Editing a minibinder against bacterial tRNA-specific adenosine deaminase

The target is bacterial tRNA-specific adenosine deaminase: MTMNHEYFMRAAIQEALKAYDEGEVPVGAVIVKEGIIIGRGYNRMEHLPDATAHAEIIAISAASSRLESWRLDECTIYVTLEPCLMCMGALMQARISSIIYGASDPRAGAVDSHYYAQEIERTYGYYPSVTPEISAHECANLLTTFFEEKRKKEKS

The starting binder is: QNIEDIRIKIYHKNVELLVEMLIERIEEDPGSEEAAKRLLKEEVDDFEEAAAGVDSEVAREAKEKLKKALKEFEEFLKERNQ

All structures and binding outcomes here are computer predictions, not measurements.

Q: The starting binder has no reliable placement on the target, so its contacts are unknown. What does K13Q/E43L do?

A: The predicted effect is negative, and the start remains the baseline. The variant also lacks a reliable placement, so contacts cannot explain the result.

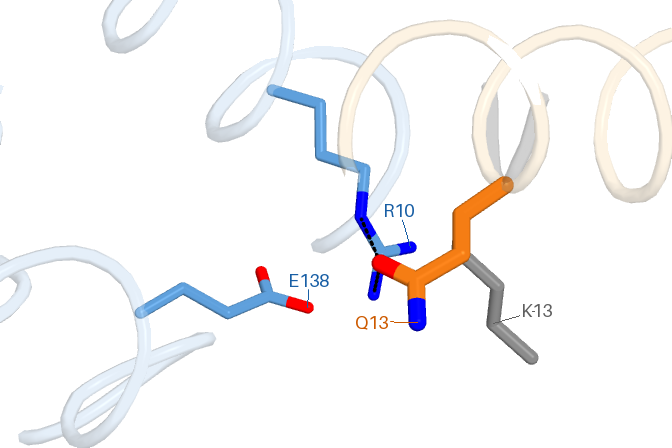
K13Q is shown with target R10 and E138; close-ups have the old side chain gray, the new one orange and target residues blue. Throughout, dashed lines are the polar contacts of just the one model drawn; the discussion ignores those that don't recur across predictions.

Q: What about I10T/L17S, which swaps two hydrophobic side chains on the binder's first helix for smaller, polar ones?

A: A large predicted gain makes this the baseline. The binder now docks, with its T10 against target R10 and I13. Its S17 lies against target Y7 and hydrogen-bonds to target R10, so a small hydroxyl side chain may fit where leucine cannot.

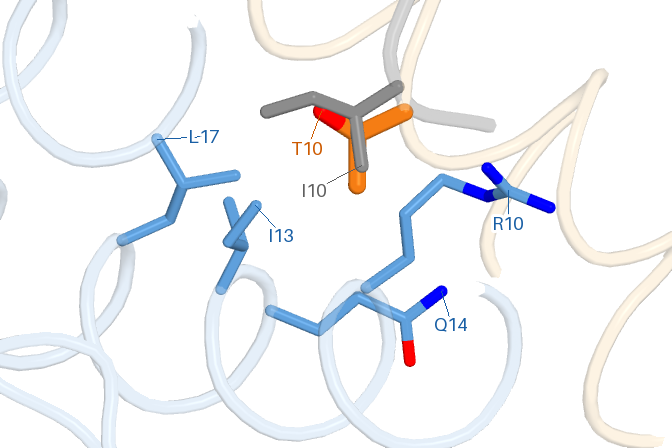
I10T is shown with target R10, I13, Q14 and L17.

Q: Binder N2 makes no consistent contact, while binder M21 rests against target N4, Y7 and F8. How does N2E/M21L fare?

A: It is much less likely to bind, by the model. The leucine misses target F8, although binder I3 picks up target L17. Methionine's longer reach probably matters, but N2E may contribute.

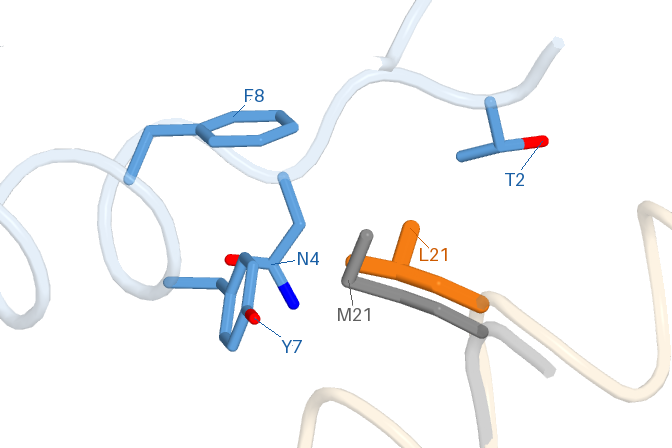
M21L is shown with target T2, N4, Y7 and F8.

Q: Binder Y11 touches target Q14, and binder L18 touches target Y7. What follows from Y11P/L18E?

A: The predicted loss is large, and docking becomes uncertain. Proline may disrupt the first helix, and glutamate may put a charge where the target's ring suits a nonpolar partner.

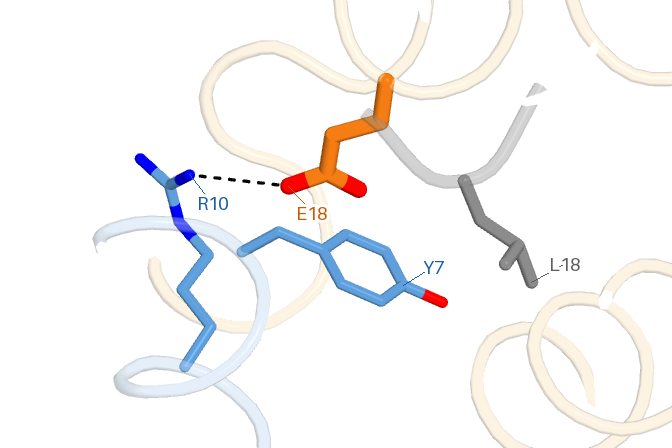
L18E is shown with target Y7 and R10.

Q: S17W/M21S/R25V/E43R changes both small S17 and long M21 beside target Y7. It also replaces binder R25, hydrogen-bonded to target G35's backbone, and second-helix E43, hydrogen-bonded to target Y7. What happens?

A: The predicted effect is strongly negative, with no dependable placement. Tryptophan may crowd the site while the other edits remove useful contacts, but their effects cannot be separated.

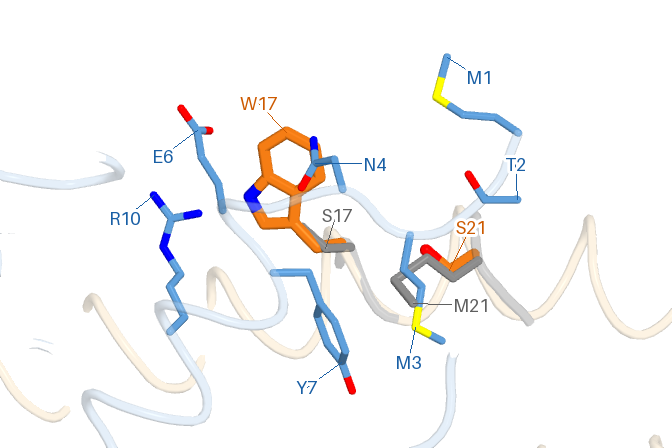
S17W/M21S is shown with target M1, T2, M3, N4, E6, Y7 and R10.

Q: Binder T10 meets target R10 and I13, and binder M21 meets target N4, Y7 and F8. What does T10D/M21I bring?

A: It brings a large predicted loss and leaves the docking unresolved. Aspartate may sit poorly beside hydrophobic target I13, and branched isoleucine may lack methionine's reach.

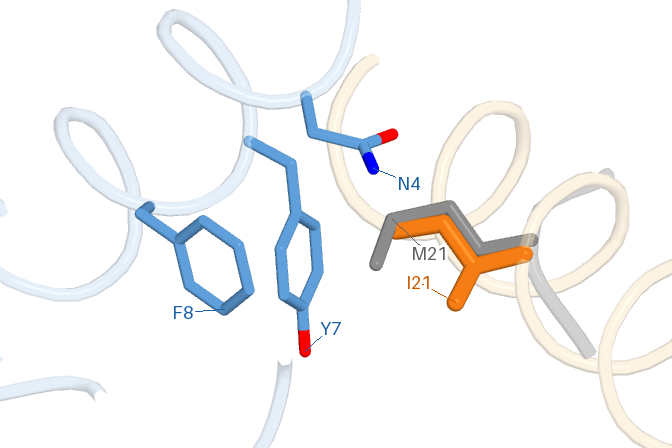
M21I, with the variant overlaid on the earlier design's pose, is shown with target N4, Y7 and F8.

Q: Binder N14 lies against target Y7 and R10, hydrogen-bonding to the former's backbone and to the latter. Binder I26 has no regular partner. How does N14S/I26L compare?

A: The predicted effect is positive, and both edits join the baseline. Binder S14 only grazes target Y7, R10 and Q14, and binder L26 stays unengaged. Binder I6 gains target N141 and L142, and binder E43 settles against target Y7, while the hydrogen bond to target G35 disappears. The smaller serine may let the helix seat differently.

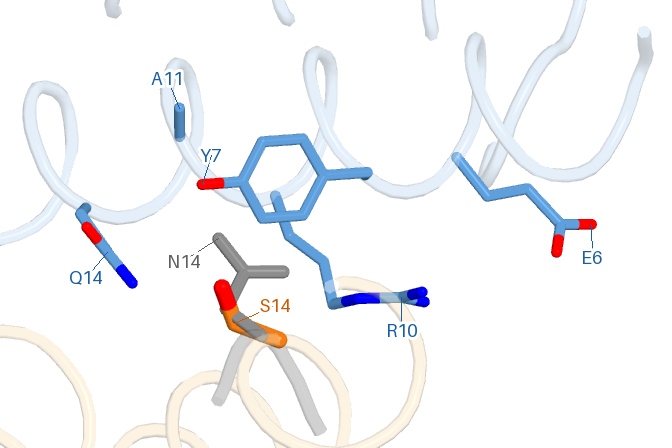
N14S is shown with target E6, Y7, R10, A11 and Q14.

Q: Binder I6 touches target N141 and L142, binder R7 touches target L17 and salt-bridges to D21, and binder S17 and L18 meet target Y7. What does I6V/R7K/S17E/L18I do?

A: By the model, binding becomes far less likely, and no clear pose remains. S17E is the least conservative edit and may overfill serine's space, though the others could also matter.

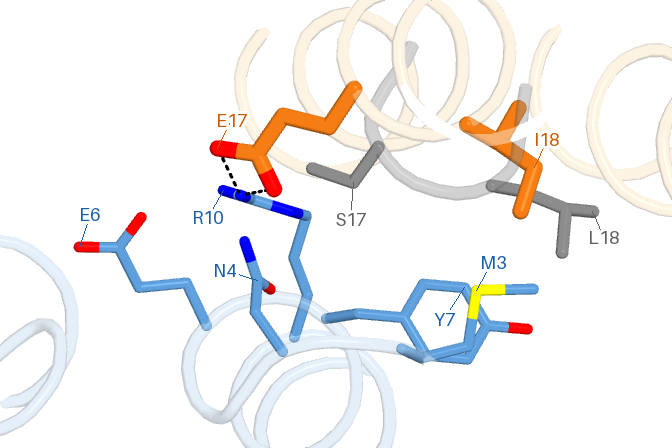
S17E/L18I is shown with target M3, N4, E6, Y7 and R10.

Q: I6M/H12M alters the binder's contact with target N141 and L142, plus a first-helix histidine with no lasting contact. What is the result?

A: It is a predicted loss, so the baseline stands. Binder M6 keeps both partners, binder M12 finds none, and binder S14 adds a hydrogen bond to target Q14. These contacts do not explain the loss.

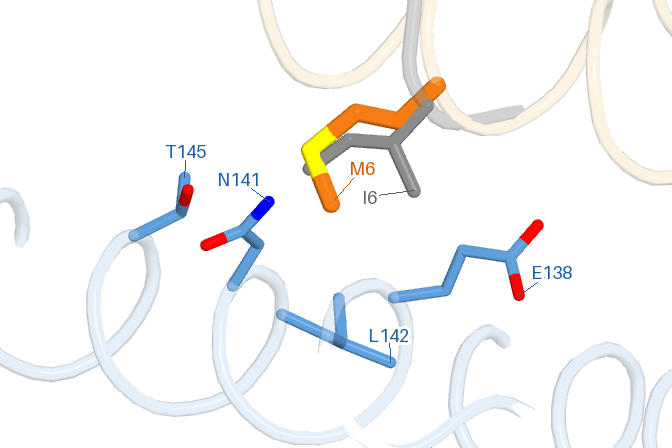
I6M is shown with target E138, N141, L142 and T145.

Q: I6M/T10I/I23K/D45E combines the same methionine with edits to binder T10, against target R10 and I13, and to non-contacting positions on the first and second helices. How does it fare?

A: This variant is more likely to bind, by the model, and becomes the baseline. Binder M6 keeps target N141 and L142, binder I10 adds target E138 to threonine's partners, and binder E20 loosens from target M3. Isoleucine may fill the space better, though no edit is isolated. Its return also suggests that L17S drove the earlier docking.

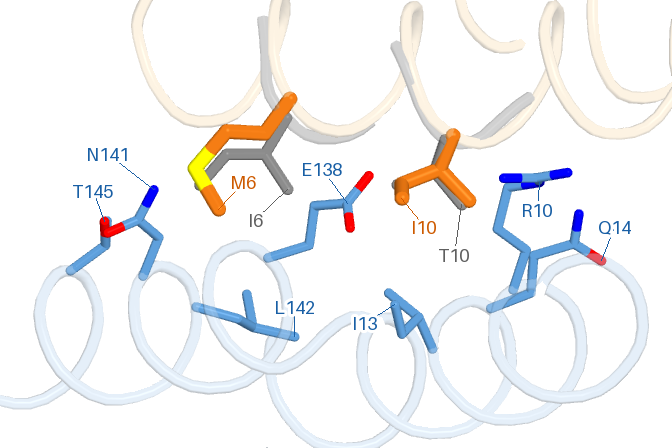
I6M/T10I is shown with target R10, I13, Q14, E138, N141, L142 and T145.

Q: Binder R25 now just brushes the target's loop residue G35, and K63, on the binder's third helix, has no stable contact. What comes of R25E/K63R?

A: The predicted effect is negative. Neither new residue holds a target contact. The charge reversal could be responsible, but losing so faint a contact explains little.

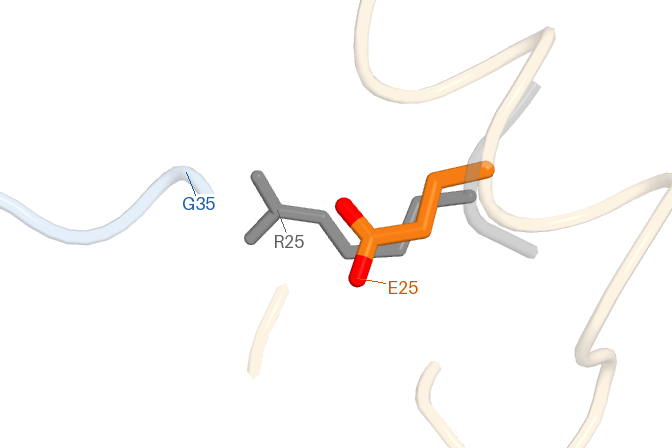
R25E is shown with target G35.

Q: Binder I3 leans on target Y20, binder R7 engages target L17 and D21, and binder L18 and E43 share target Y7. What about I3H/R7E/L18N/E43L?

A: A large predicted loss follows, with no trustworthy placement. Binder E7 probably repels target D21, and target Y7 may lose both nonpolar packing and a hydrogen bond. No single edit can be blamed.

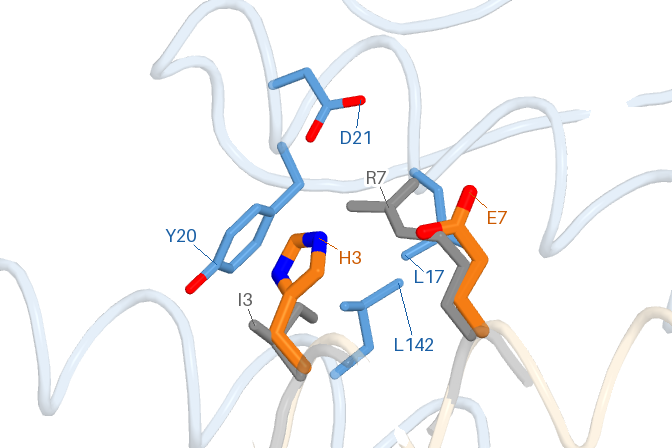
I3H/R7E, with the variant overlaid on the earlier design's pose, is shown with target L17, Y20, D21 and L142.

Q: Binder E27 and R38, on the first and second helices, have no consistent target partners. What does E27K/R38K do?

A: Predicted binding is essentially unchanged, and the baseline stays. Neither lysine engages the target, which probably explains why even a charge reversal is tolerated.

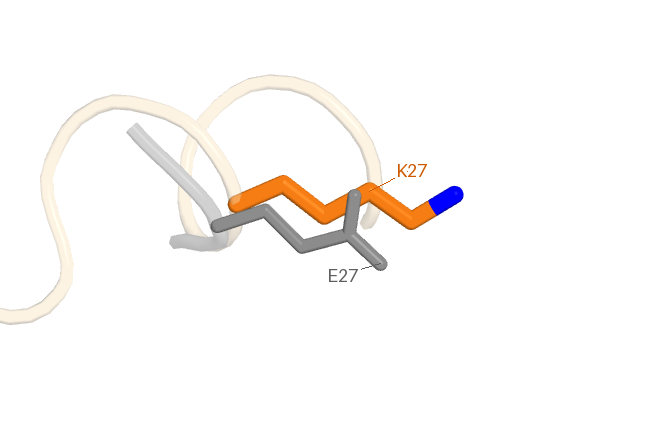
E27K is shown, with no target residue near enough to draw.

Q: Binder I10 and K13 both meet target R10 and E138, the lysine salt-bridging to E138. Binder M21 and E43 both meet target Y7. How does I10M/K13D/M21A/E43D compare?

A: The model finds it much less likely to bind and cannot place it reliably. Binder D13 may repel target E138, while the shorter A21 and D43 may fail to reach target Y7.

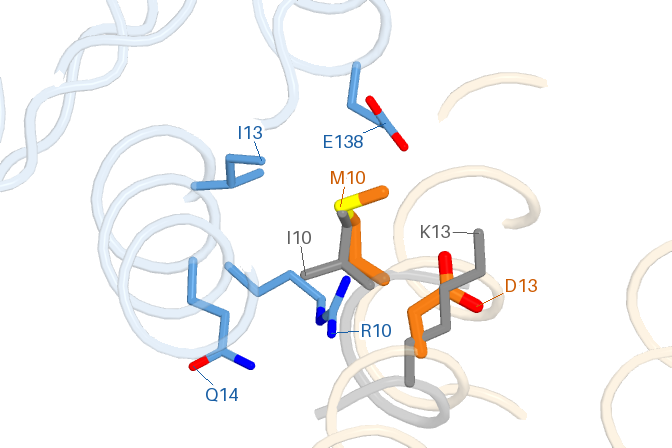
I10M/K13D is shown with target R10, I13, Q14 and E138.

Q: M6Y/Y11F/K13L/E20D changes, respectively, the binder's contacts with target N141 and L142, with Q14, with R10 and E138, and faintly with M3. What happens?

A: The predicted effect is about neutral, so the edits are not kept. Binder Y6 lies against target I13, L17, E138 and L142 and hydrogen-bonds to E138's backbone. Binder F11 keeps target Q14, which gains a hydrogen bond from binder S14. Binder L13 keeps target R10 without the salt bridge, and binder D20 loses touch. Gains and losses may cancel.

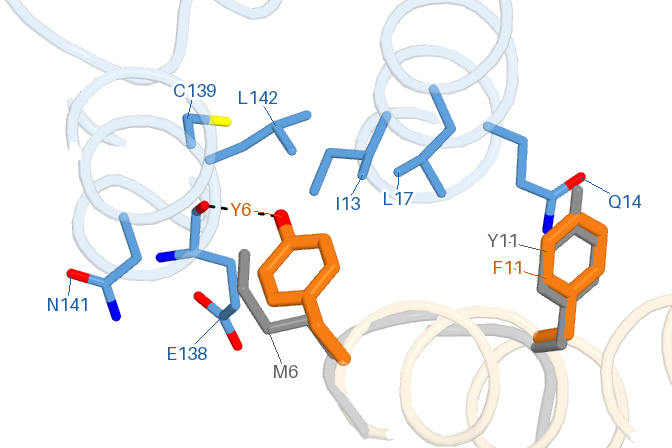
M6Y/Y11F is shown with target I13, Q14, L17, E138, C139, N141 and L142.

Q: L70 and R80, on the binder's third helix, make no lasting target contact. What does L70V/R80L do?

A: There is no appreciable predicted gain or loss, and the baseline holds. Both replacements stay off the interface, the likely reason.

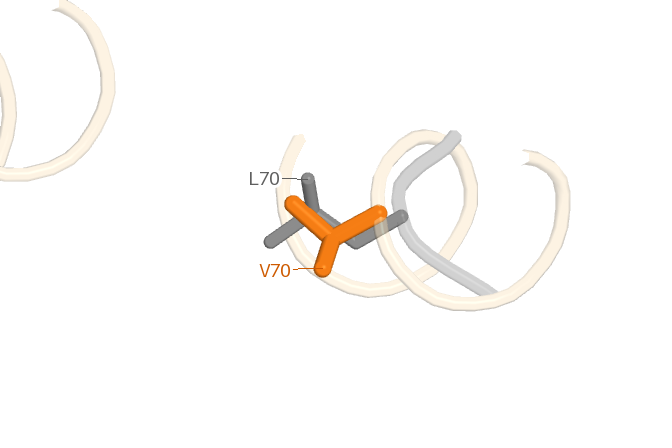
L70V is shown, with no target residue near enough to draw.

The best design, far more likely to bind than the start by the model, carries I6M/N14S/L17S/I23K/I26L/D45E: QNIEDMRIKIYHKSVESLVEMLKERLEEDPGSEEAAKRLLKEEVEDFEEAAAGVDSEVAREAKEKLKKALKEFEEFLKERNQ

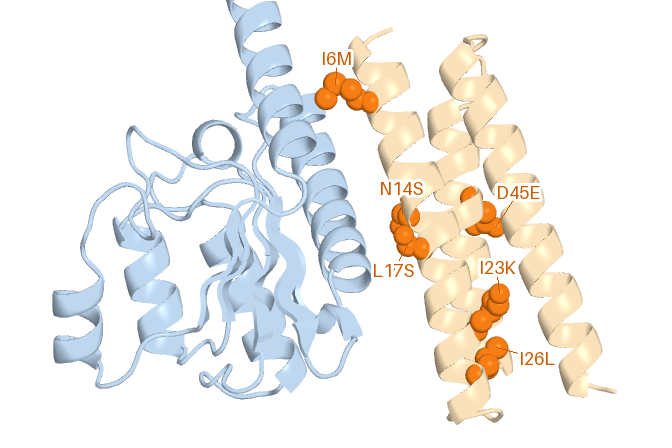
The final complex has the target pale blue, the binder pale orange and side chains that differ from the start as orange spheres.

The predictions favor an interface carried by the binder's first helix, though every preference is inferred from combined edits. Around target Y7, they favor small, polar S17, which also hydrogen-bonds to target R10, nonpolar L18, and flexible M21 reaching target F8. The binder's second helix adds a hydrogen bond from E43, and a small residue appears to suit binder position 14.

Further along, they favor hydrophobic binder residues: I3 on target Y20, M6 on target N141 and L142, and I10 on target R10, I13 and E138. Isoleucine or tyrosine also seems to fit binder position 6. Binder Y11 offers a ring to target Q14, and binder N2 hydrogen-bonds to target T145. Positive binder R7 and K13 pair with target D21 and E138, though the second pairing may be replaceable.

The predictions argue against bulk at binder position 17, shorter side chains at 21, polar ones at 18, acidic ones at 7, 10, 13 or 25, replacing E43, and proline within the contacting helix.